# A nanobody against a cotton glycogen-binding domain protein

The surface that the binder covers consists of a short strand, the loops on either side of it, and a few nearby side chains. It belongs to an AMP-activated protein kinase glycogen-binding domain-containing protein from Gossypium. Every structure and binding outcome described here is computed, not measured.

Target sequence: MMQIRNHPLVQKSTHYKDFHQEQKRAVMITWCFGGKRVAITGSWENWKTIEPLHSLGKDFIIIKMLPFGVYHYQFIVDELRRYAPNLPCEFDESGNAYNILDLHVFLNFVFHLDCRFIKQR

Starting nanobody: QVQLVESGGGLVQAGGSLRLSCAASGRTSSLYGMGWFRQAQGKEREFVATISLSGGSTYYTNSVKGRFTISRDDATNTVYLQMNSLKPEDTAIYYCAAATYYSATSRRVIMTLAYWGQGTQVTVSS

Backbone model:
């Protein structure tokens, strides 16, 4: 896991005014709605990169190392843009839909965004 | 657990009206929003309208503003979608969805849509 360099006691006990290393969190993102080729793109690199997810059985997974912050992202499933509706999603009046990831300061946490635990219909 | 049951779909001529209903049952105290989505054949399921279950505020996609109205009956945990001035492009399976997280501004809504109904077909003939 998961212990990251930005430990609060270190920041309190030293004046790191020359150093503002962002603490990154491991985020496991899972797509469980099928498809043959699944990728992800997001605001974390200004939508410039498309990263494939790794196939694991019927699911697709990726682990991202991200600083604290708010990110928007989408899946690309067999060349079509998709969102996971049982993870937090933002919808606007023009019909745009994105997943949204709000990484708050949580010490020693790995975030696991897994649609399997939420899909109950 | 929450179950959602839609009703009210059918066949209607362009310009006509339909009213969809969605009854929620079970552990409904976990719900903060409800809404309607639709899926036309060969297309992705798209957002239509939502209503906050705490404050009653509503939010619509632009293509239905002025024609569709979402409302609720607190006594029966039922949400309605009144659809007026229907067009052939409104033809779709309409799904009720319920959110365990709901946050809205004037420009957007953020939801975690944990429960879905089975869908009800709406067909608008020209």
């Amino acid at each position: 896991m998961m212990q990251i360099r930005n430990h609060p006691l270190v920041q309190k006990s030293t004046h790191y005014k020359d150093f503002h290393q962002e603490q990154k969190r491991a985020v496991m993102i899972t797509w469980c709605f099928g498809g043959k080729r699944v990728a992800i793109t997001g605001s974390w690199e200004n939508w410039k990169t498309i990263e494939p997810l790794h196939s694991l059985g019927k699911d697709f997974i990726i682990i991202k190392m991200l600083p604290f912050g708010v990110y928007h992202y989408q899946f690309i499933v067999d060349e079509l843009r998709r969102y996971a509706p049982n993870l937090p999603c933002e919808f606007d009046e023009s019909g745009n839909a994105y997943n949204i990831l709000d990484l708050h300061v949580f010490l020693n946490f790995v975030f696991h965004l897994d649609c399997r635990f939420i899909k109950q219909r | 657990q929450v179950q959602l049951v839609e009703s009210g779909g059918g066949l209607v001529q362009a310009g006509g009206s339909l009213r969809l209903s969605c009854a929620a049952s079970g552990r409904t105290s976990s719900l903060y929003g409800m809404g309607w989505f639709r899926q036309a054949q060969g297309k992705e399921r798209e957002f239509v309208a939502t209503i906050s279950l705490s404050g009653g505020s509503t939010y619509y996609t632009n293509s239905v503003k002025g024609r569709f109205t979402i409302s609720r009956d607190d006594a029966t945990n039922t949400v309605y979608l009144q659809m007026n001035s229907l067009k052939p492009e409104d033809t779709a399976i309409y799904y009720c969805a319920a959110a365990t997280y709901y946050s809205a501004t004037s420009r957007r809504v953020i939801m975690t849509l944990a429960y879905w109904g089975q869908g009800t077909q709406v067909t608008v003939s020209s």

Numbering is sequential along each chain, not by an antibody scheme. The binder's CDR3 loop forms backbone hydrogen bonds with target Pro85, Cys89 and Phe91, while its framework residues Phe37 and Phe47 rest against Phe91. Each variant is built on and compared with the best design so far, called the template. Mutated residues are always the binder's.

## The acidic patch around target Glu90

The sequence containing proline in place of Ala104, arginine in place of Ser106, and glycine in place of both Arg107 and Arg108 is predicted to bind far more loosely. Arg108 forms a salt bridge with target Glu90 in the template, whereas the other three have little or no contact. Losing that bridge and altering loop flexibility may both matter, but the variant has no reliable pose.

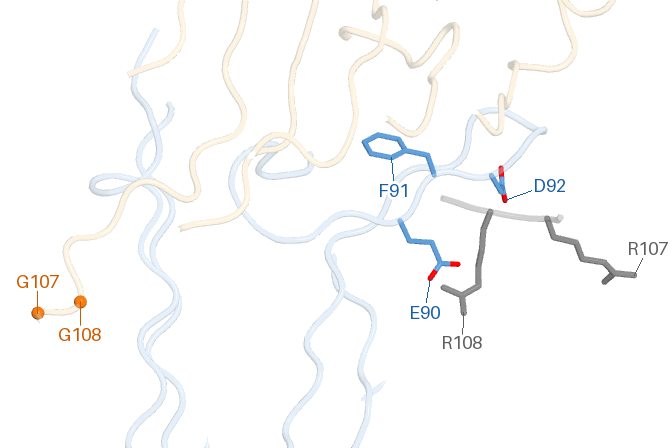
Glycine in place of Arg107 and Arg108, overlaid on the template pose near target Glu90, Phe91 and Asp92, with old side chains gray, new ones orange and target residues blue. Each close-up shows one of several predicted models, with close polar atoms joined by dashes; the discussion ignores those that don't recur across predictions.

Here is what aspartate in place of Tyr59 and glycine in place of Arg108 do: they sharply lower predicted affinity. The binding pose becomes uncertain. Tyr59 lies against target Asp92 and Glu93, where another carboxylate would probably be repelled, and glycine again removes the salt bridge.

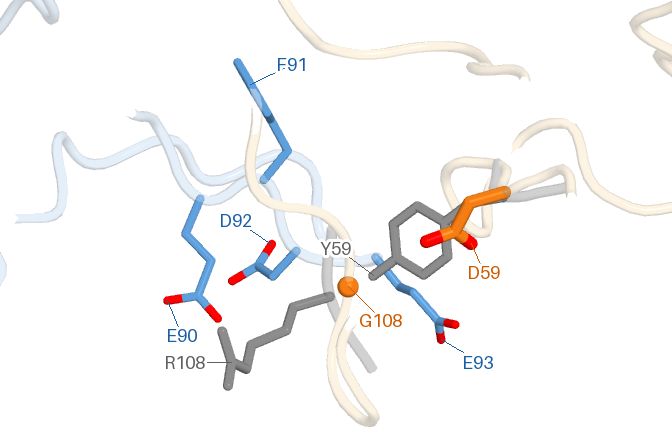
Aspartate in place of Tyr59 and glycine in place of Arg108, near target Glu90, Asp92 and Glu93.

With arginine in place of Tyr59, asparagine in place of Arg108, valine in place of Ile110 and alanine in place of Tyr115, the binder is predicted to bind more tightly. Asn108 trades the salt bridge for a hydrogen bond to target Glu90 and also contacts Phe91 and Asp92, so a neutral polar group appears sufficient. Val110 keeps target Glu90 but loses Ile100, while Arg59 and Ala115 make no lasting contact. The four mutations share the credit and enter the template.

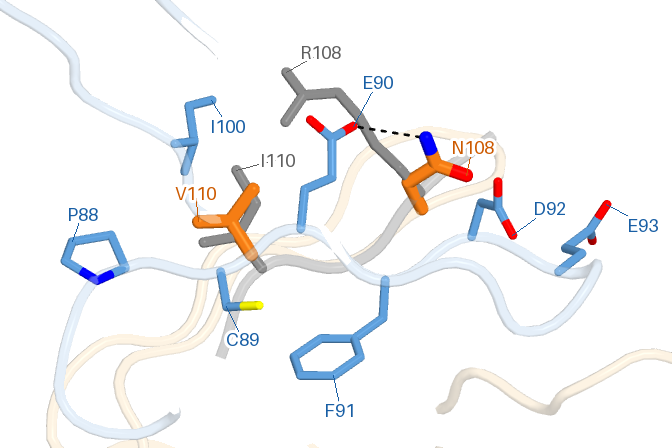
Asparagine in place of Arg108 and valine in place of Ile110, along target Pro88 to Glu93 and Ile100.

Tryptophan in place of Arg27 with alanine in place of Val110 greatly destabilizes the modelled complex. Position 27, in CDR1, has no stable contact either way, and Ala110 still touches target Glu90. Binder Thr112 loses target Asn86, but that hardly explains so large a drop.

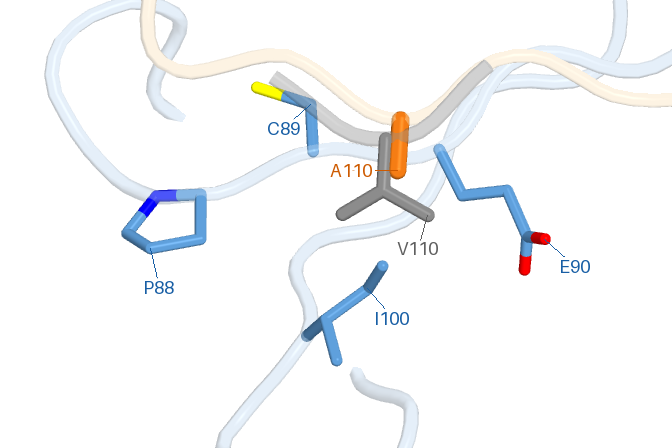
Alanine in place of Val110, near target Pro88, Glu90 and Ile100.

## CDR3 between target Pro85 and Phe91

In silico, the predicted affinity of the variant with leucine in place of Val109 and serine in place of Thr112 declines. Leu109 preserves both the backbone bond and the packing with target Phe91. Ser112, a methyl group smaller, only grazes target Asn86 and Leu87, and binder Asn108 loses target Phe91 and Asp92. Thinner packing is a plausible cause.

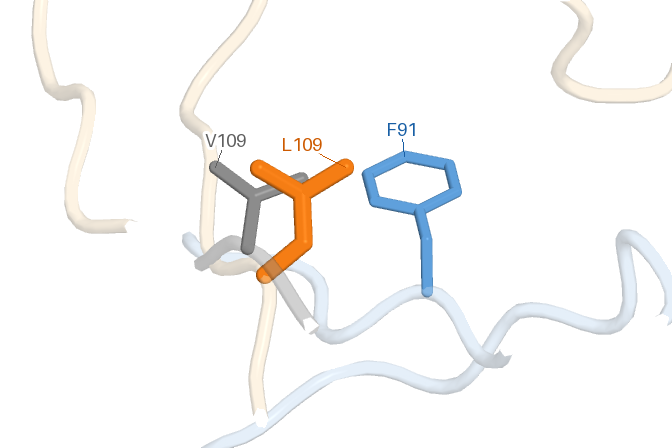
Leucine in place of Val109, beside target Phe91.

With isoleucine in place of Val109, phenylalanine in place of Met111, threonine in place of Leu113 and methionine in place of Ala114, predicted affinity slips. The pose shifts. Phe111 keeps methionine's contacts, but Ile109 loses its backbone bond to target Phe91, and Thr113 leaves Pro85 for Asn86. Framework Thr61 and Asn62 also lose hydrogen bonds to target Glu93, which new packing elsewhere apparently fails to offset.

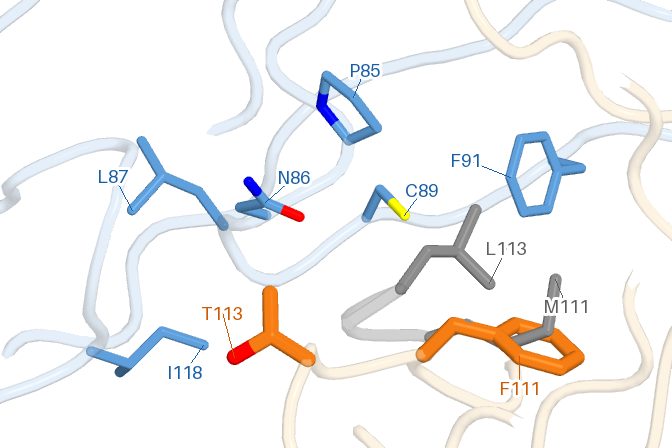
Phenylalanine in place of Met111 and threonine in place of Leu113, near target Pro85, Asn86, Cys89 and Phe91.

The sequence containing serine in place of Arg27, leucine in place of Arg107, serine in place of Asn108 and aspartate in place of Leu113 is expected to bind much more loosely. No dependable pose emerges. In the template, Arg107 contacts target Glu93, and Leu113 covers target Pro85 and Phe91. Placing a charge against those nonpolar rings is probably costly.

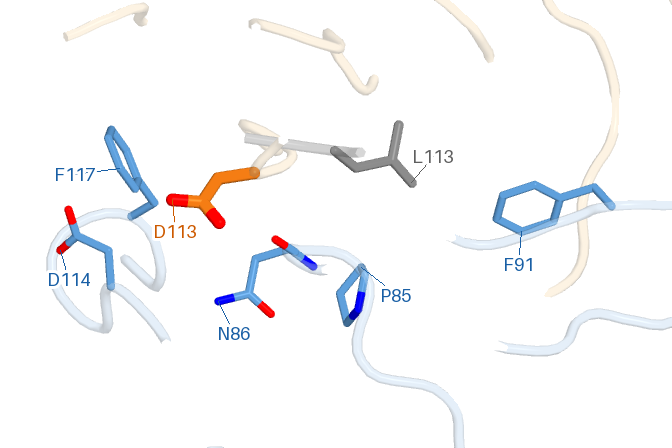
Aspartate in place of Leu113, overlaid on the template pose near target Pro85, Asn86 and Phe91.

Leucine in place of Asn108 and aspartate in place of Leu113 lower computed affinity steeply. The pose is again unresolved. Aspartate is common to this variant and the previous one, but leucine may add its own penalty, since its side chain cannot hydrogen-bond to target Glu90.

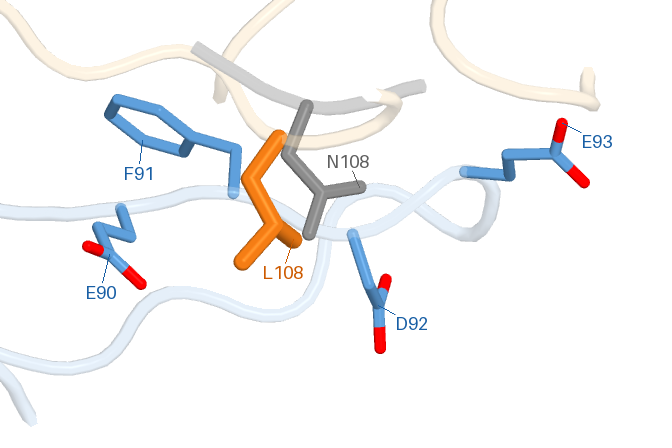
Leucine in place of Asn108, near target Glu90 to Glu93.

With serine in place of Asn108 and methionine in place of Thr112, the binder is expected to bind more tightly. Ser108 retains the hydrogen bond to target Glu90. The longer, nonpolar Met112 gives up target Asn86, keeps Leu87, and reaches Pro88 and the target's own Leu113. Binder Arg45, Arg107 and Trp116 gain contacts with target Tyr83, Glu93 and Ile118, respectively. Better hydrophobic coverage may explain the gain, though neither mutation is tested alone. Both join the template.

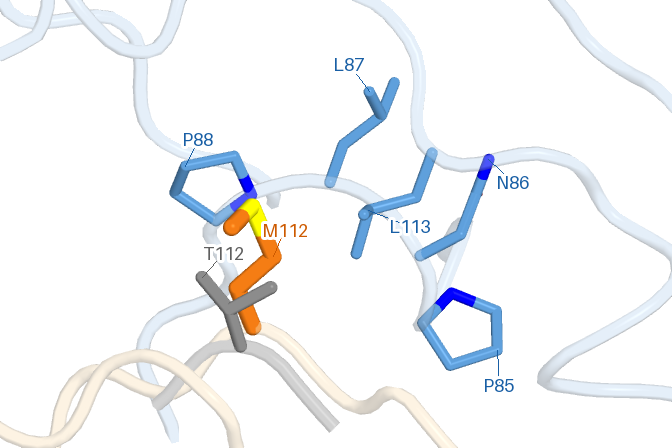
Methionine in place of Thr112, near target Leu87, Pro88 and Leu113.

## Target Pro85 and the nearby helices

Alanine in place of Val109 with glutamate in place of Leu113 strongly destabilizes the predicted complex. The model finds no convincing placement. Alanine offers less surface to target Phe91, and glutamate brings a charge to the position covering Pro85, so both may erode nonpolar packing.

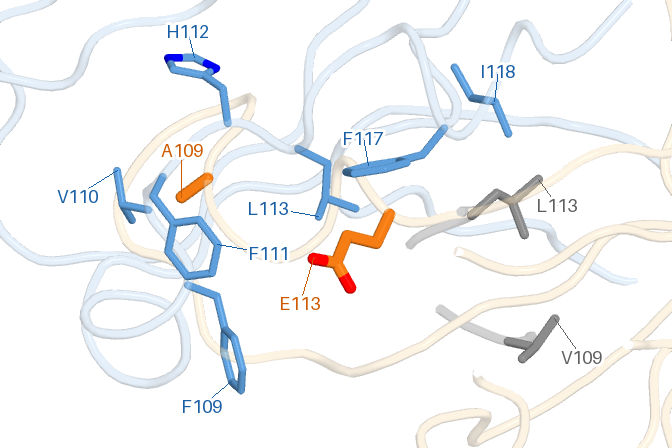
Alanine in place of Val109 and glutamate in place of Leu113, overlaid on the template pose, with target Phe109 to Leu113, Phe117 and Ile118.

In silico, the modelled affinity of the variant with serine in place of Thr100 and alanine in place of Leu113 falls far below the template's. Thr100 has only marginal contact to lose. Ala113, however, gives up both the backbone bond and firm packing with target Pro85, and binder Arg107, Val109 and Met112 also lose packing. This suggests that leucine's bulk helps seat the whole loop.

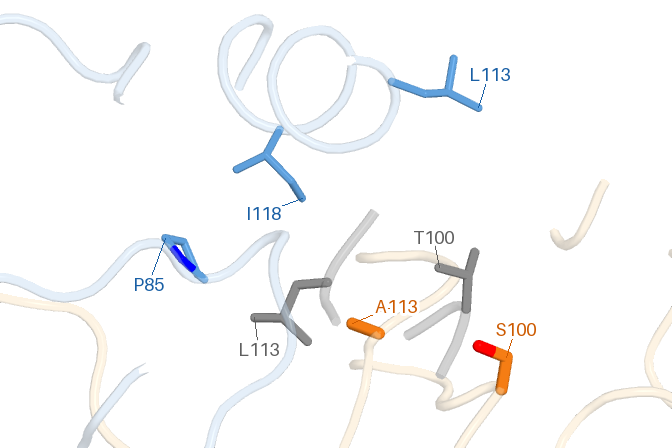
Serine in place of Thr100 and alanine in place of Leu113, near target Pro85, Leu113 and Ile118.

With leucine in place of Tyr101, valine in place of Met112, threonine in place of Leu113 and valine in place of Ala114, predicted affinity drops severely. In the template, Tyr101 rests on target Phe106, while Met112 and Leu113 cover the loop from target Pro85 to Pro88. Smaller replacements may fall short of these surfaces, though no trustworthy pose confirms it.

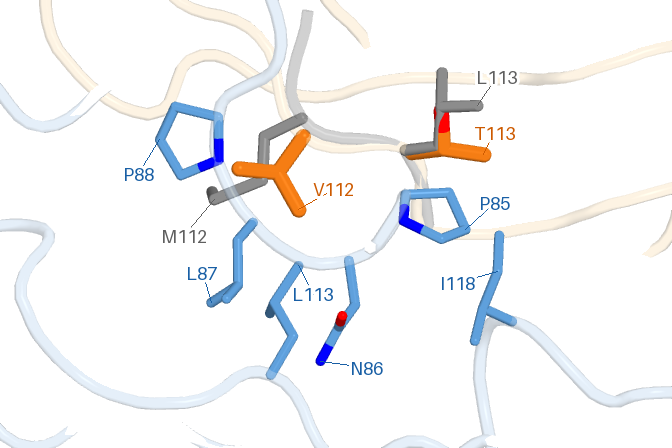
Valine in place of Met112 and threonine in place of Leu113, overlaid on the template pose near target Pro85 to Pro88.

The sequence containing serine in place of Thr100, leucine in place of Tyr101, glycine in place of Ser108 and alanine in place of Leu113 is predicted to bind far more weakly. Leu101 leaves target Phe106, Gly108 loses the hydrogen bond to Glu90, and Ala113 only brushes Pro85. The mutations at 100 and 113 already fare badly as a pair, so the added cost of the others is unclear.

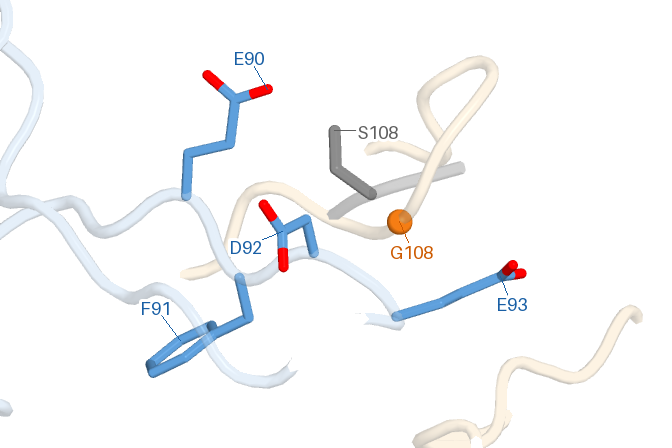
Glycine in place of Ser108, near target Glu90 to Glu93.

## The strand from target Cys89 to Asp92

Asparagine in place of Arg107, isoleucine in place of Val109, methionine in place of Val110 and tryptophan in place of Ala114 greatly lower expected affinity. The pose cannot be assigned with confidence. Asparagine removes a positive charge beside target Glu93, and the three larger side chains may crowd CDR3 where it follows the strand.

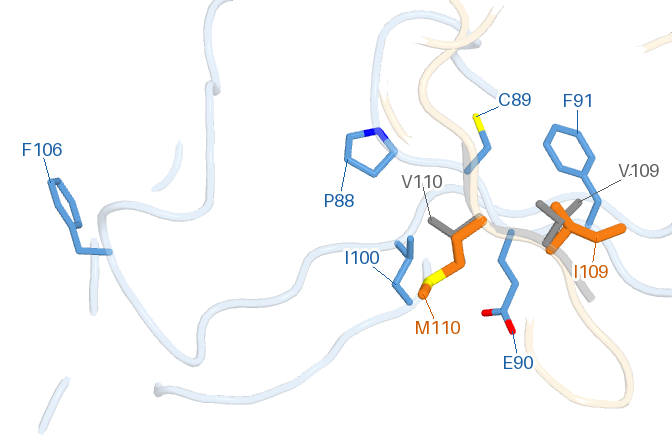
Isoleucine in place of Val109 and methionine in place of Val110, near target Cys89, Glu90, Phe91 and Ile100.

With glutamine in place of Tyr101, isoleucine in place of Val110, alanine in place of Met111 and glutamate in place of Ala115, the binder is predicted to bind much more loosely. No credible pose results. The starting design accommodates Ile110, so likelier causes include the loss of Tyr101 against target Phe106 and of Met111 against target Phe91.

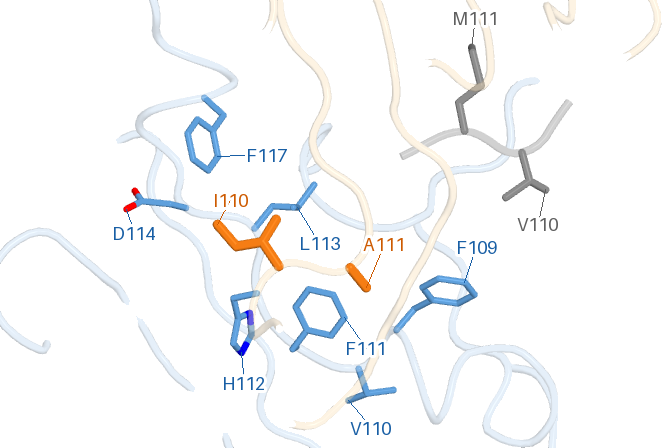
Isoleucine in place of Val110 and alanine in place of Met111, overlaid on the template pose, with target Phe109 to Asp114 and Phe117.

Arginine in place of Ser108 with tyrosine in place of Leu113 heavily destabilizes the computed complex. Its geometry is uncertain. Arg108 pairs with target Glu90 in the starting design, so suspicion falls mainly on tyrosine, whose rigid ring may fit poorly against target Pro85.

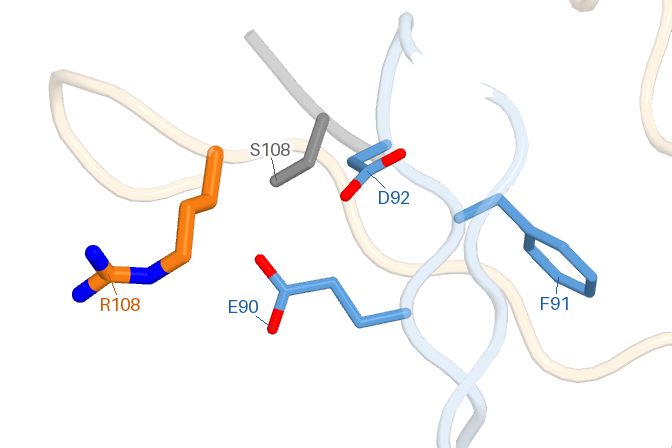
Arginine in place of Ser108, overlaid on the template pose near target Glu90, Phe91 and Asp92.

In silico, the predicted affinity of the variant with lysine in place of Arg107, methionine in place of Val110, tryptophan in place of Met111 and valine in place of Met112 declines sharply. Met110 gains target Ile100 and Trp111 adds packing on Cys89, but the pose shifts. Lys107 loses the backbone bond to target Glu93, Val112 retains only Pro88, and the unchanged binder Leu113 releases target Pro85. Extra bulk mid-loop apparently cannot compensate for losses at both ends.

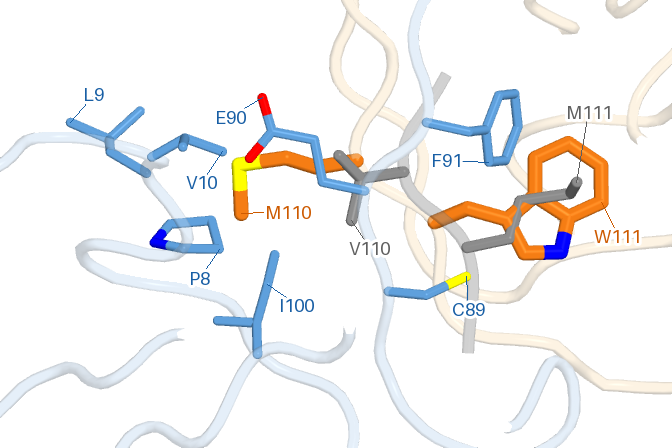
Methionine in place of Val110 and tryptophan in place of Met111, near target Cys89, Glu90, Phe91 and Ile100.

## The interface as a whole

The best design carries Arg59, Ser108, Val110, Met112 and Ala115. It is predicted to bind far better than the starting nanobody, with a confidently modelled interface.

Final sequence: QVQLVESGGGLVQAGGSLRLSCAASGRTSSLYGMGWFRQAQGKEREFVATISLSGGSTRYTNSVKGRFTISRDDATNTVYLQMNSLKPEDTAIYYCAAATYYSATSRSVVMMLAAWGQGTQVTVSS

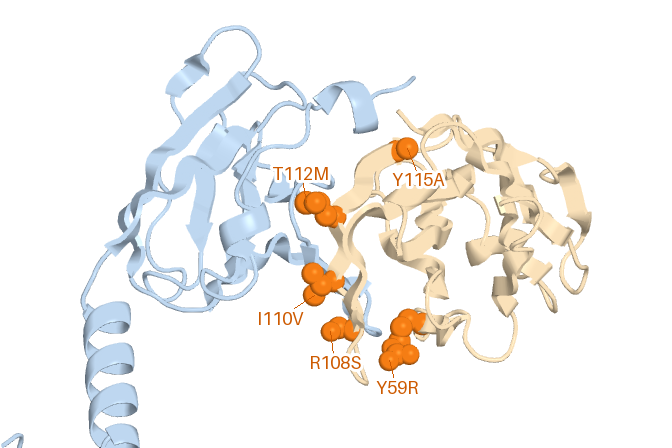
The final complex, with the target pale blue, the binder pale orange and side chains that differ from the start as orange spheres.

The predictions favor a CDR3 whose Arg107, Val109, Met111 and Leu113 form backbone hydrogen bonds with target Glu93, Phe91, Cys89 and Pro85, respectively. Target Phe91 is best surrounded by nonpolar side chains, here binder Phe37, Phe47, Val109 and Met111, while framework Thr61, Asn62 and Lys65 supply polar partners for target Glu93.

They also favor a small hydrogen-bond donor at binder position 108, valine at 110, a long hydrophobic side chain at 112, and tyrosine at 101 against target Phe106. Leucine at binder position 113 is the most consistent preference: every variant replacing it fares worse, although none changes it alone. On the same evidence from combined mutations, designs should avoid glycine at 108, acidic residues facing the target's acidic patch or Pro85, and reshaping of positions 109 to 113 that disturbs the backbone pairing.